The surface that this nanobody covers, on a bacterial CRISPR-associated protein, consists of a stretch of helix, a short strand and the loops on either side of that strand.

Target sequence: MPAPRLFLLFSHALTGEQERDARTSLGVEEILALPENLQQRWSNVPPNLATLDEHLQPVLDWLGDQARPGDYVLIQGDFGAVYRAVRFALEHGLTPLYATTARRVKETRLPDGRVESNRVFQHVRYRRYE

Starting nanobody: QVQLVESGGALVQPGGSLRLSCAASGRTGSITDMRWYRQAPGKEREWVAYIYLSDGEKLYEDSVKGRFTISRDDARNTVYLQMNSLKPEDTAVYYCAAWVKTENRYKLYWGQGTQVTVSS

The two are predicted to dock like this:
Amino acid sequence: MPAPRLFLLFSHALTGEQERDARTSLGVEEILALPENLQQRWSNVPPNLATLDEHLQPVLDWLGDQARPGDYVLIQGDFGAVYRAVRFALEHGLTPLYATTARRVKETRLPDGRVESNRVFQHVRYRRYE
Amino acid sequence: QVQLVESGGALVQPGGSLRLSCAASGRTGSITDMRWYRQAPGKEREWVAYIYLSDGEKLYEDSVKGRFTISRDDARNTVYLQMNSLKPEDTAVYYCAAWVKTENRYKLYWGQGTQVTVSS
């Protein structure tokens, strides 16, 4: 059985923690982001559109052409785009996911010896859309 | 493209030591971490050790902690697995793997494997 792949419908690069978690928790051996032109469509949903089907179709076509049943897809972005993409994924036997984070305090030692406390959001896990 | 070649597999007695090597060639600048896996007869391939090339962080599977050490030689694009206190259950084909990150694809590449046999 080939290892599942992780497709990204996502507006950011994965953090190192997100990348590592995909490999360990999901068992993926390949992660694929959108081609540049489709990434622009996903990341820049025009606010004046009444519906998204036409705008999103090239993204969903790409996903349908590339993915196989059992593959994962990370879906985060515009609320309407997410809803449509999650429905598409479920209809096509893909597992739609989102990444969860938790707030943590990170201490950093500065060159002068002082310790600075910063609020950071740390990756926790991939959670399935239901 | 990345090519990985393992070497150093051998027959060794229990309690012995062995050092495996994995030489990477091709477009090695995109490698972000390198790994060792093993597959014993009749078992699934399992993770053994990781090394992240950015900061040198090392991770080990529990059954090998304290006995195996992963290391690298940046000048030669080579990763090593030092295996000490070998046990018969360490008998397996050992595979090197590299995680390669390009613009819109992350992929794990595999070597051909090298046989390690621990037998009295």

Each design adds mutations to the parent, the best nanobody so far, and is compared with it. Residues belong to the nanobody unless identified as the target's. All structures and outcomes here are computed predictions, with no experiment behind them.

The first design combines Y52N in CDR2 with N104D and K107V in CDR3, and the predicted effect is negative. It removes an aromatic ring and makes CDR3 more negative in charge. Neither it nor the parent can be placed reliably on the target, so contacts cannot explain the result.

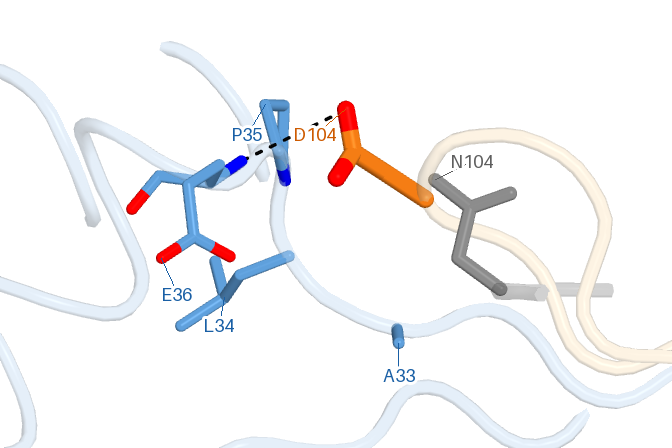
N104D near target A33, L34 and P35, with the old side chain in gray, the new one in orange and target residues in blue. Throughout, dashed lines are the polar contacts of just the one model drawn; the text goes by what most predictions agree on, which may be fewer bonds.

With T32S in CDR1, Y52Q in CDR2 and R105F in CDR3, the nanobody is expected to be a weaker binder. One ring becomes an amide and another replaces a positive charge, but the binding mode remains too uncertain to suggest a cause.

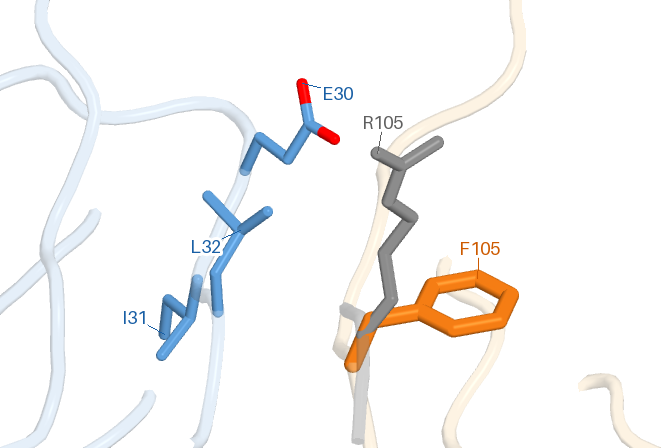
R105F beside target E30, I31 and L32.

Y52I alone is predicted to be damaging. A branched hydrophobic side chain seems a poor substitute for this ring, although there are no dependable contacts to say why.

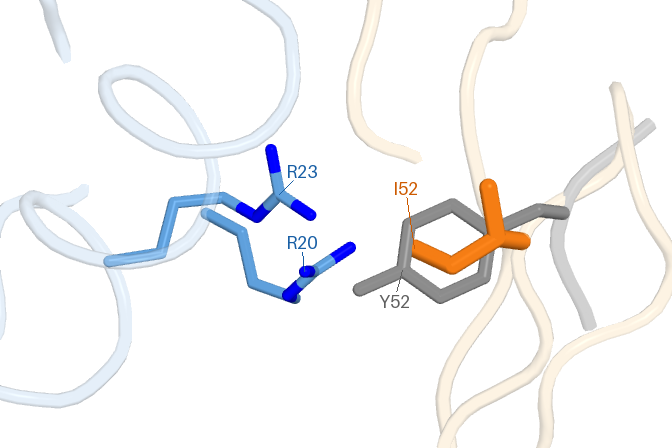
Y52I with target R20 and R23.

W99Y, R105Y and K107Y put tyrosines into CDR3, with a negative predicted effect. Tyrosine is common in antibody interfaces, yet trading a tryptophan and two positive charges for it yields no well-defined complex. The starting sequence remains the parent.

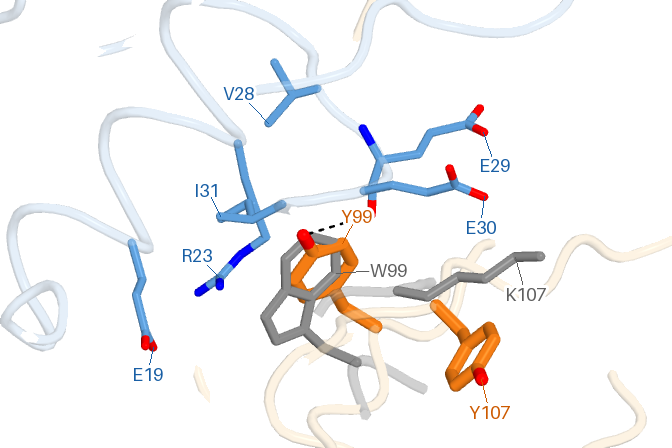
W99Y and K107Y with target E19, R23 and V28 through I31.

T32I and D33E in CDR1, together with Y106I in CDR3, are predicted to be highly advantageous. The nanobody now has a well-defined position on the target. E33 forms a salt bridge with R23 of the target helix, while I32 only grazes target E19 and R23. I106 rests against target E19 and I31, and its backbone hydrogen-bonds to that of target I31 in the strand.

Glutamate may reach the arginine more easily than the shorter aspartate, and isoleucine favors the extended backbone used in strand pairing. The mutations arrive together, however, so none can take the credit alone. All three pass into the new parent.

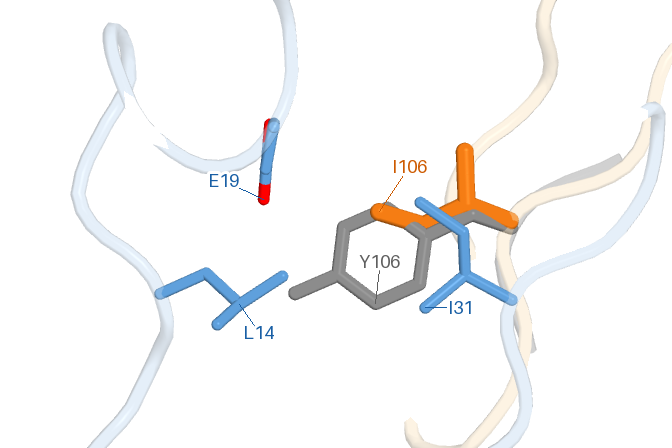
Y106I among target L14, E19 and I31.

For D55Y in CDR2, the predicted effect is strongly negative. D55 makes a salt bridge with R20 of the target helix, whereas tyrosine finds no lasting contact. W99 also loses its packing against target V28. The charge pair probably helps hold the nanobody in place, and D55 stays.

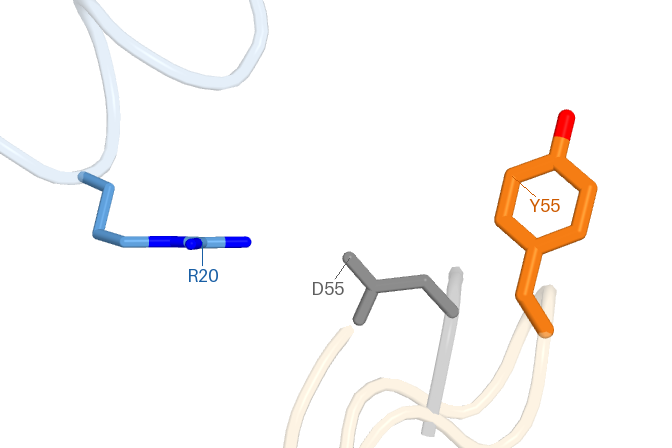
D55Y beside target R20.

Y52F, in the same loop, is expected to give a stronger binder. Both rings lie against target R20, so the visible gains are elsewhere: I32 now presses against target R23, and R35 hydrogen-bonds to that residue's backbone. Removing the hydroxyl may let the nanobody settle more closely on the helix while keeping an aromatic face against the arginine. This design becomes the parent.

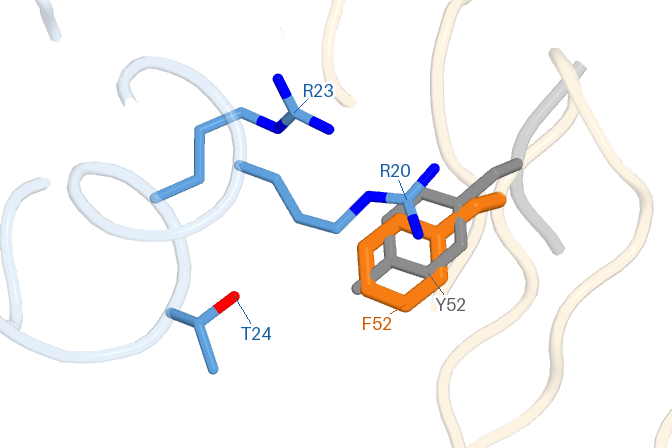
Y52F with target R20, R23 and T24.

N104T in CDR3 is predicted to be tolerated, with essentially no change. Either residue makes a backbone-to-backbone hydrogen bond with target A33, just beyond the strand. That bond does not involve the side chain, which plausibly explains the indifference. The parent keeps N104.

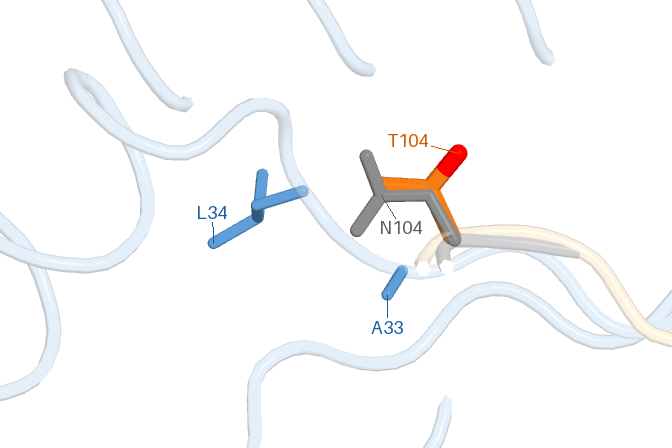
N104T next to target A33 and L34.

Combining E57R in CDR2 with R105Q and L108V in CDR3 is predicted to be severely damaging. In the parent, E57 forms a salt bridge with target R20 and R105 forms one with target E30, while L108 lies against target E29 and pairs with its backbone. The mutant has no reliable placement. Putting a positive charge near target R20 and removing one beside target E30 are both plausible causes, but their effects cannot be separated from that of the shorter valine.

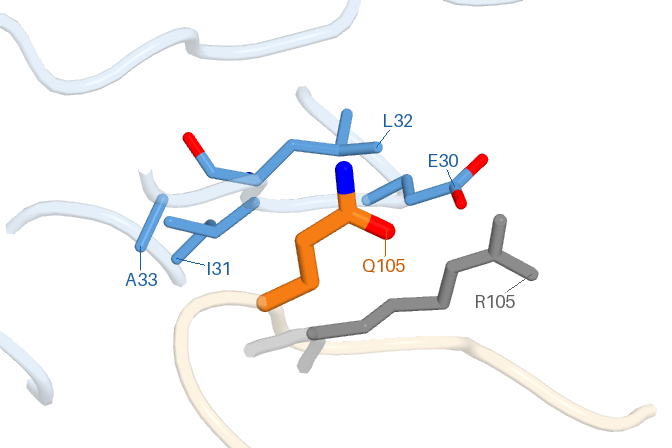
R105Q, overlaid on the parent's pose, with target E30 through A33.

D55N is expected to make a much weaker binder. Asparagine is nearly the size and shape of aspartate but has no charge, and the salt bridge to target R20 disappears with no stable contact to replace it. Also lost are the hydrogen bond from S54 to target R20 and the contacts of I32 and R35 with target R23. Read alongside D55Y, this suggests that the charge itself matters, since even a replacement without extra bulk is costly.

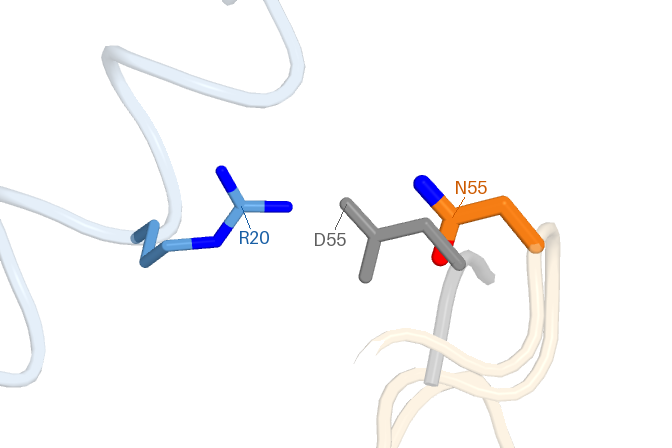
D55N beside target R20.

Y50E in CDR2, with I106G and K107H in CDR3, has a strongly negative predicted effect. The parent's Y50 merely brushes target T24, but I106 sits against target E19 and I31, and K107 against target E30. The mutant's binding mode is unresolved. Glycine removes a packing side chain and loosens the backbone, which could undermine strand pairing, though the other mutations may contribute.

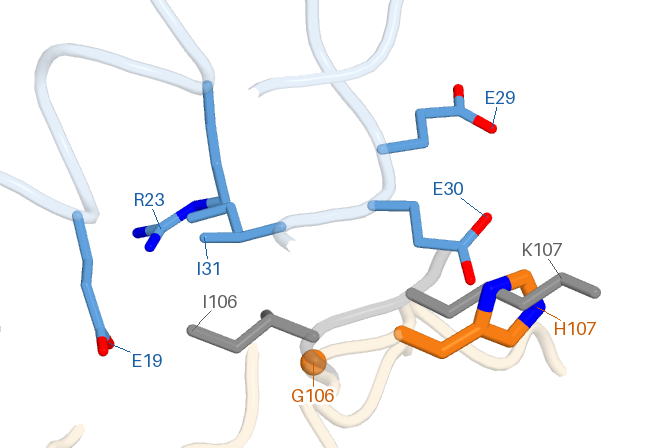
I106G and K107H with target E19, R23 and E29 through I31.

E33Q, F52K and L108F change one position in each CDR, and a far weaker binder is expected. No convincing complex emerges. E33Q neutralizes the partner of target R23, F52K replaces the ring on target R20 with a potentially repulsive charge, and L108F adds bulk beside target E29. Any of these could be responsible.

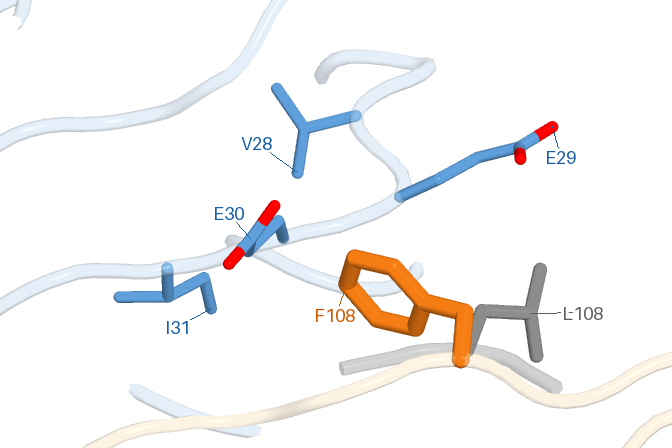
L108F, overlaid on the parent's pose, with target V28 through I31.

The design carrying R35Q, F52Y and W99Y is predicted to suffer badly. Its position on the target is uncertain. In the parent, R35 bonds to the backbone of target R23, and W99 spans target R23, V28 and E29, contacts that smaller side chains may fail to reach. F52Y also reverses an earlier predicted gain beside target R20.

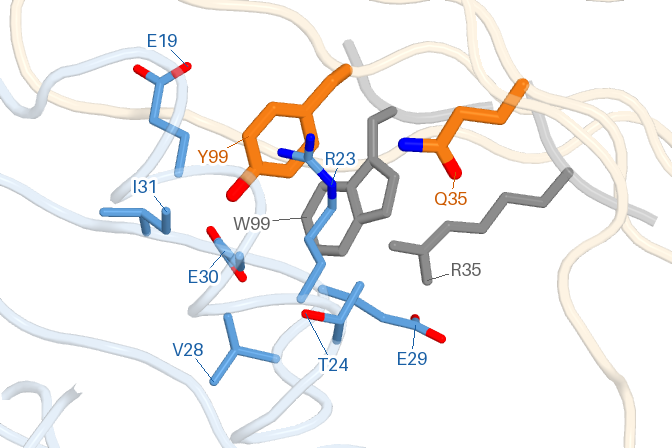
W99Y and R35Q with target R23, T24, V28 and E29.

S54D in CDR2 has a positive predicted effect. Serine's hydrogen bond to target R20 becomes a salt bridge, alongside those from D55 and E57. Arginine spreads its charge over a broad group with several hydrogen-bond donors, which may be why it accommodates another acidic partner. D54 is carried into the new parent.

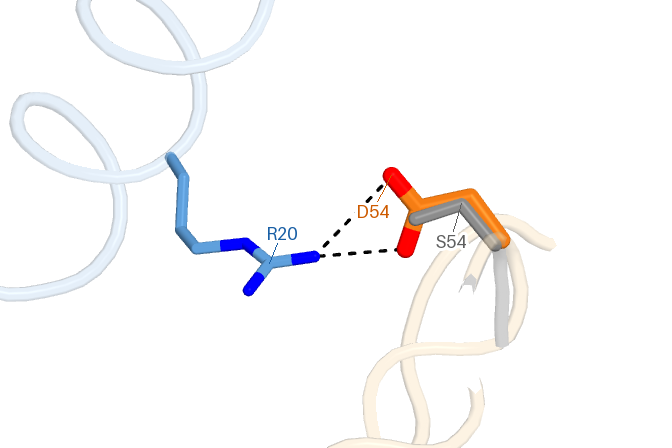
S54D beside target R20.

L108K in CDR3 is predicted to be very damaging. Lysine preserves leucine's backbone hydrogen bond and packing with target E29, and even adds a salt bridge to it. However, framework residue W110 loses its hydrogen bond and packing with that glutamate, and R35 loses its bond to target R23. The lysine may compete with W110 for the same partner: a new salt bridge has to be weighed against whatever it displaces.

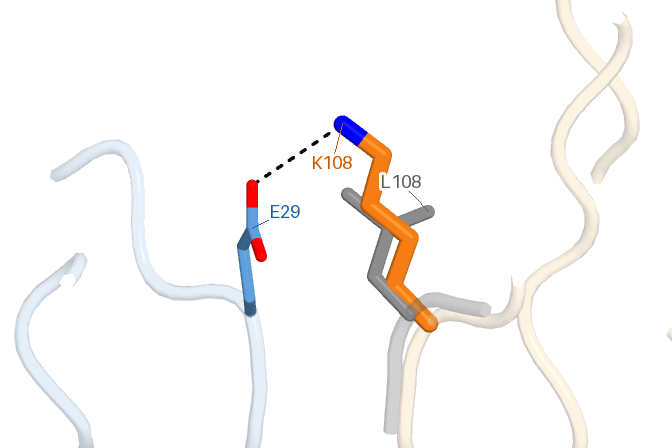
L108K next to target E29.

With L108Y, the nanobody is expected to be a much weaker binder. Where leucine lies against target E29 and pairs with its backbone, tyrosine gives no trustworthy arrangement at all. The ring may be too bulky, and together with the lysine result this suggests a preference for a medium-sized nonpolar side chain. L108 stays.

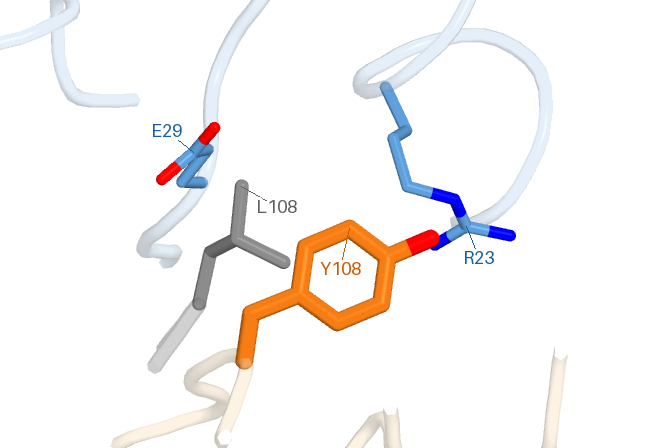
L108Y with target R23 and E29.

For D55E in CDR2 plus R105Y and K107N in CDR3, the predicted effect is strongly negative. The parent's D55 pairs with target R20, R105 lies along target E30 and L32 while forming a salt bridge to the glutamate, and K107 also leans on target E30. The mutant cannot be positioned with confidence. Keeping an acid at position 55 is not enough here: its extra length, the loss of the CDR3 basic residues, or both may be to blame.

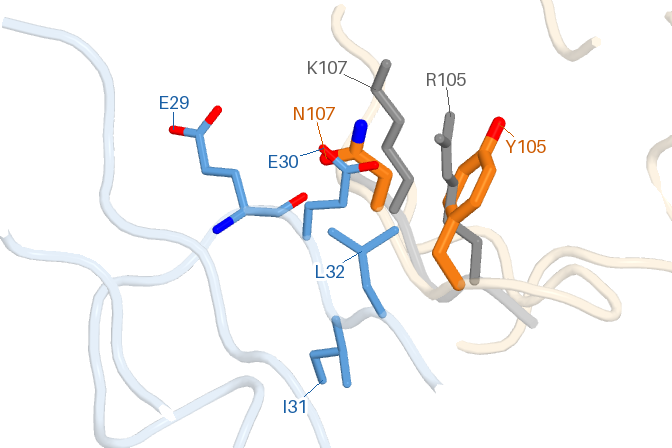
R105Y and K107N, overlaid on the parent's pose, with target E29 through L32.

W99M in CDR3 is predicted to be highly damaging. Tryptophan touches both R23 in the target helix and V28 and E29 in the following target loop, whereas the methionine design has no settled binding mode. A slender, flexible chain probably cannot replace that broad, rigid surface, and the parent is retained.

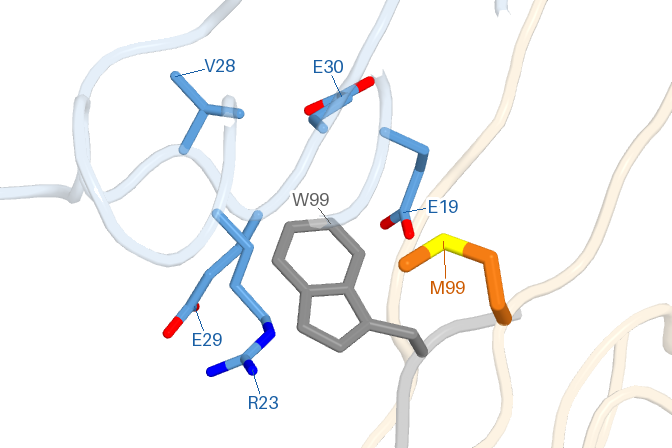
W99M among target E19, R23, V28, E29 and E30.

The best design overall carries T32I, D33E, Y52F, S54D and Y106I, and is expected to be a much stronger binder than the starting nanobody.

Final sequence: QVQLVESGGALVQPGGSLRLSCAASGRTGSIIEMRWYRQAPGKEREWVAYIFLDDGEKLYEDSVKGRFTISRDDARNTVYLQMNSLKPEDTAVYYCAAWVKTENRIKLYWGQGTQVTVSS

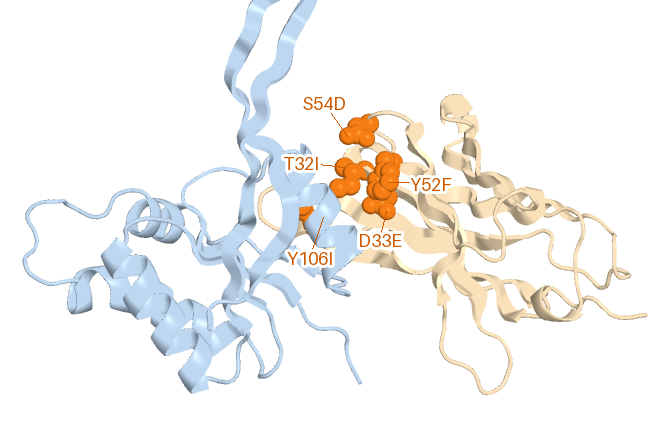
The whole final complex, with the target in pale blue, the nanobody in pale orange and side chains that differ from the start as orange spheres.

On the target helix, the predictions favor acidic and aromatic partners for the arginines. D54, D55 and E57 gather around target R20, with F52 lying against it and Y50 against target T24. Target R23 takes a salt bridge from E33, packing from I32 and W99, and a backbone hydrogen bond from R35.

Along the target strand and its flanking loops, they favor a CDR3 that pairs backbone to backbone through positions 104, 106 and 108. Position 104 accepts asparagine or threonine, while the aliphatic I106 and L108 do best among the residues tried. Basic K101 and R105 meet target E19 and E30 respectively, K107 adds packing on target E30, and W110 holds target E29.

The predictions argue against neutralizing D55, replacing the large ring of W99, or putting lysine or tyrosine at position 108. With less certainty, because the evidence comes from combined mutations, they also discourage positive charges near target R20, glycine at position 106 and removal of the basic side chains facing target E30.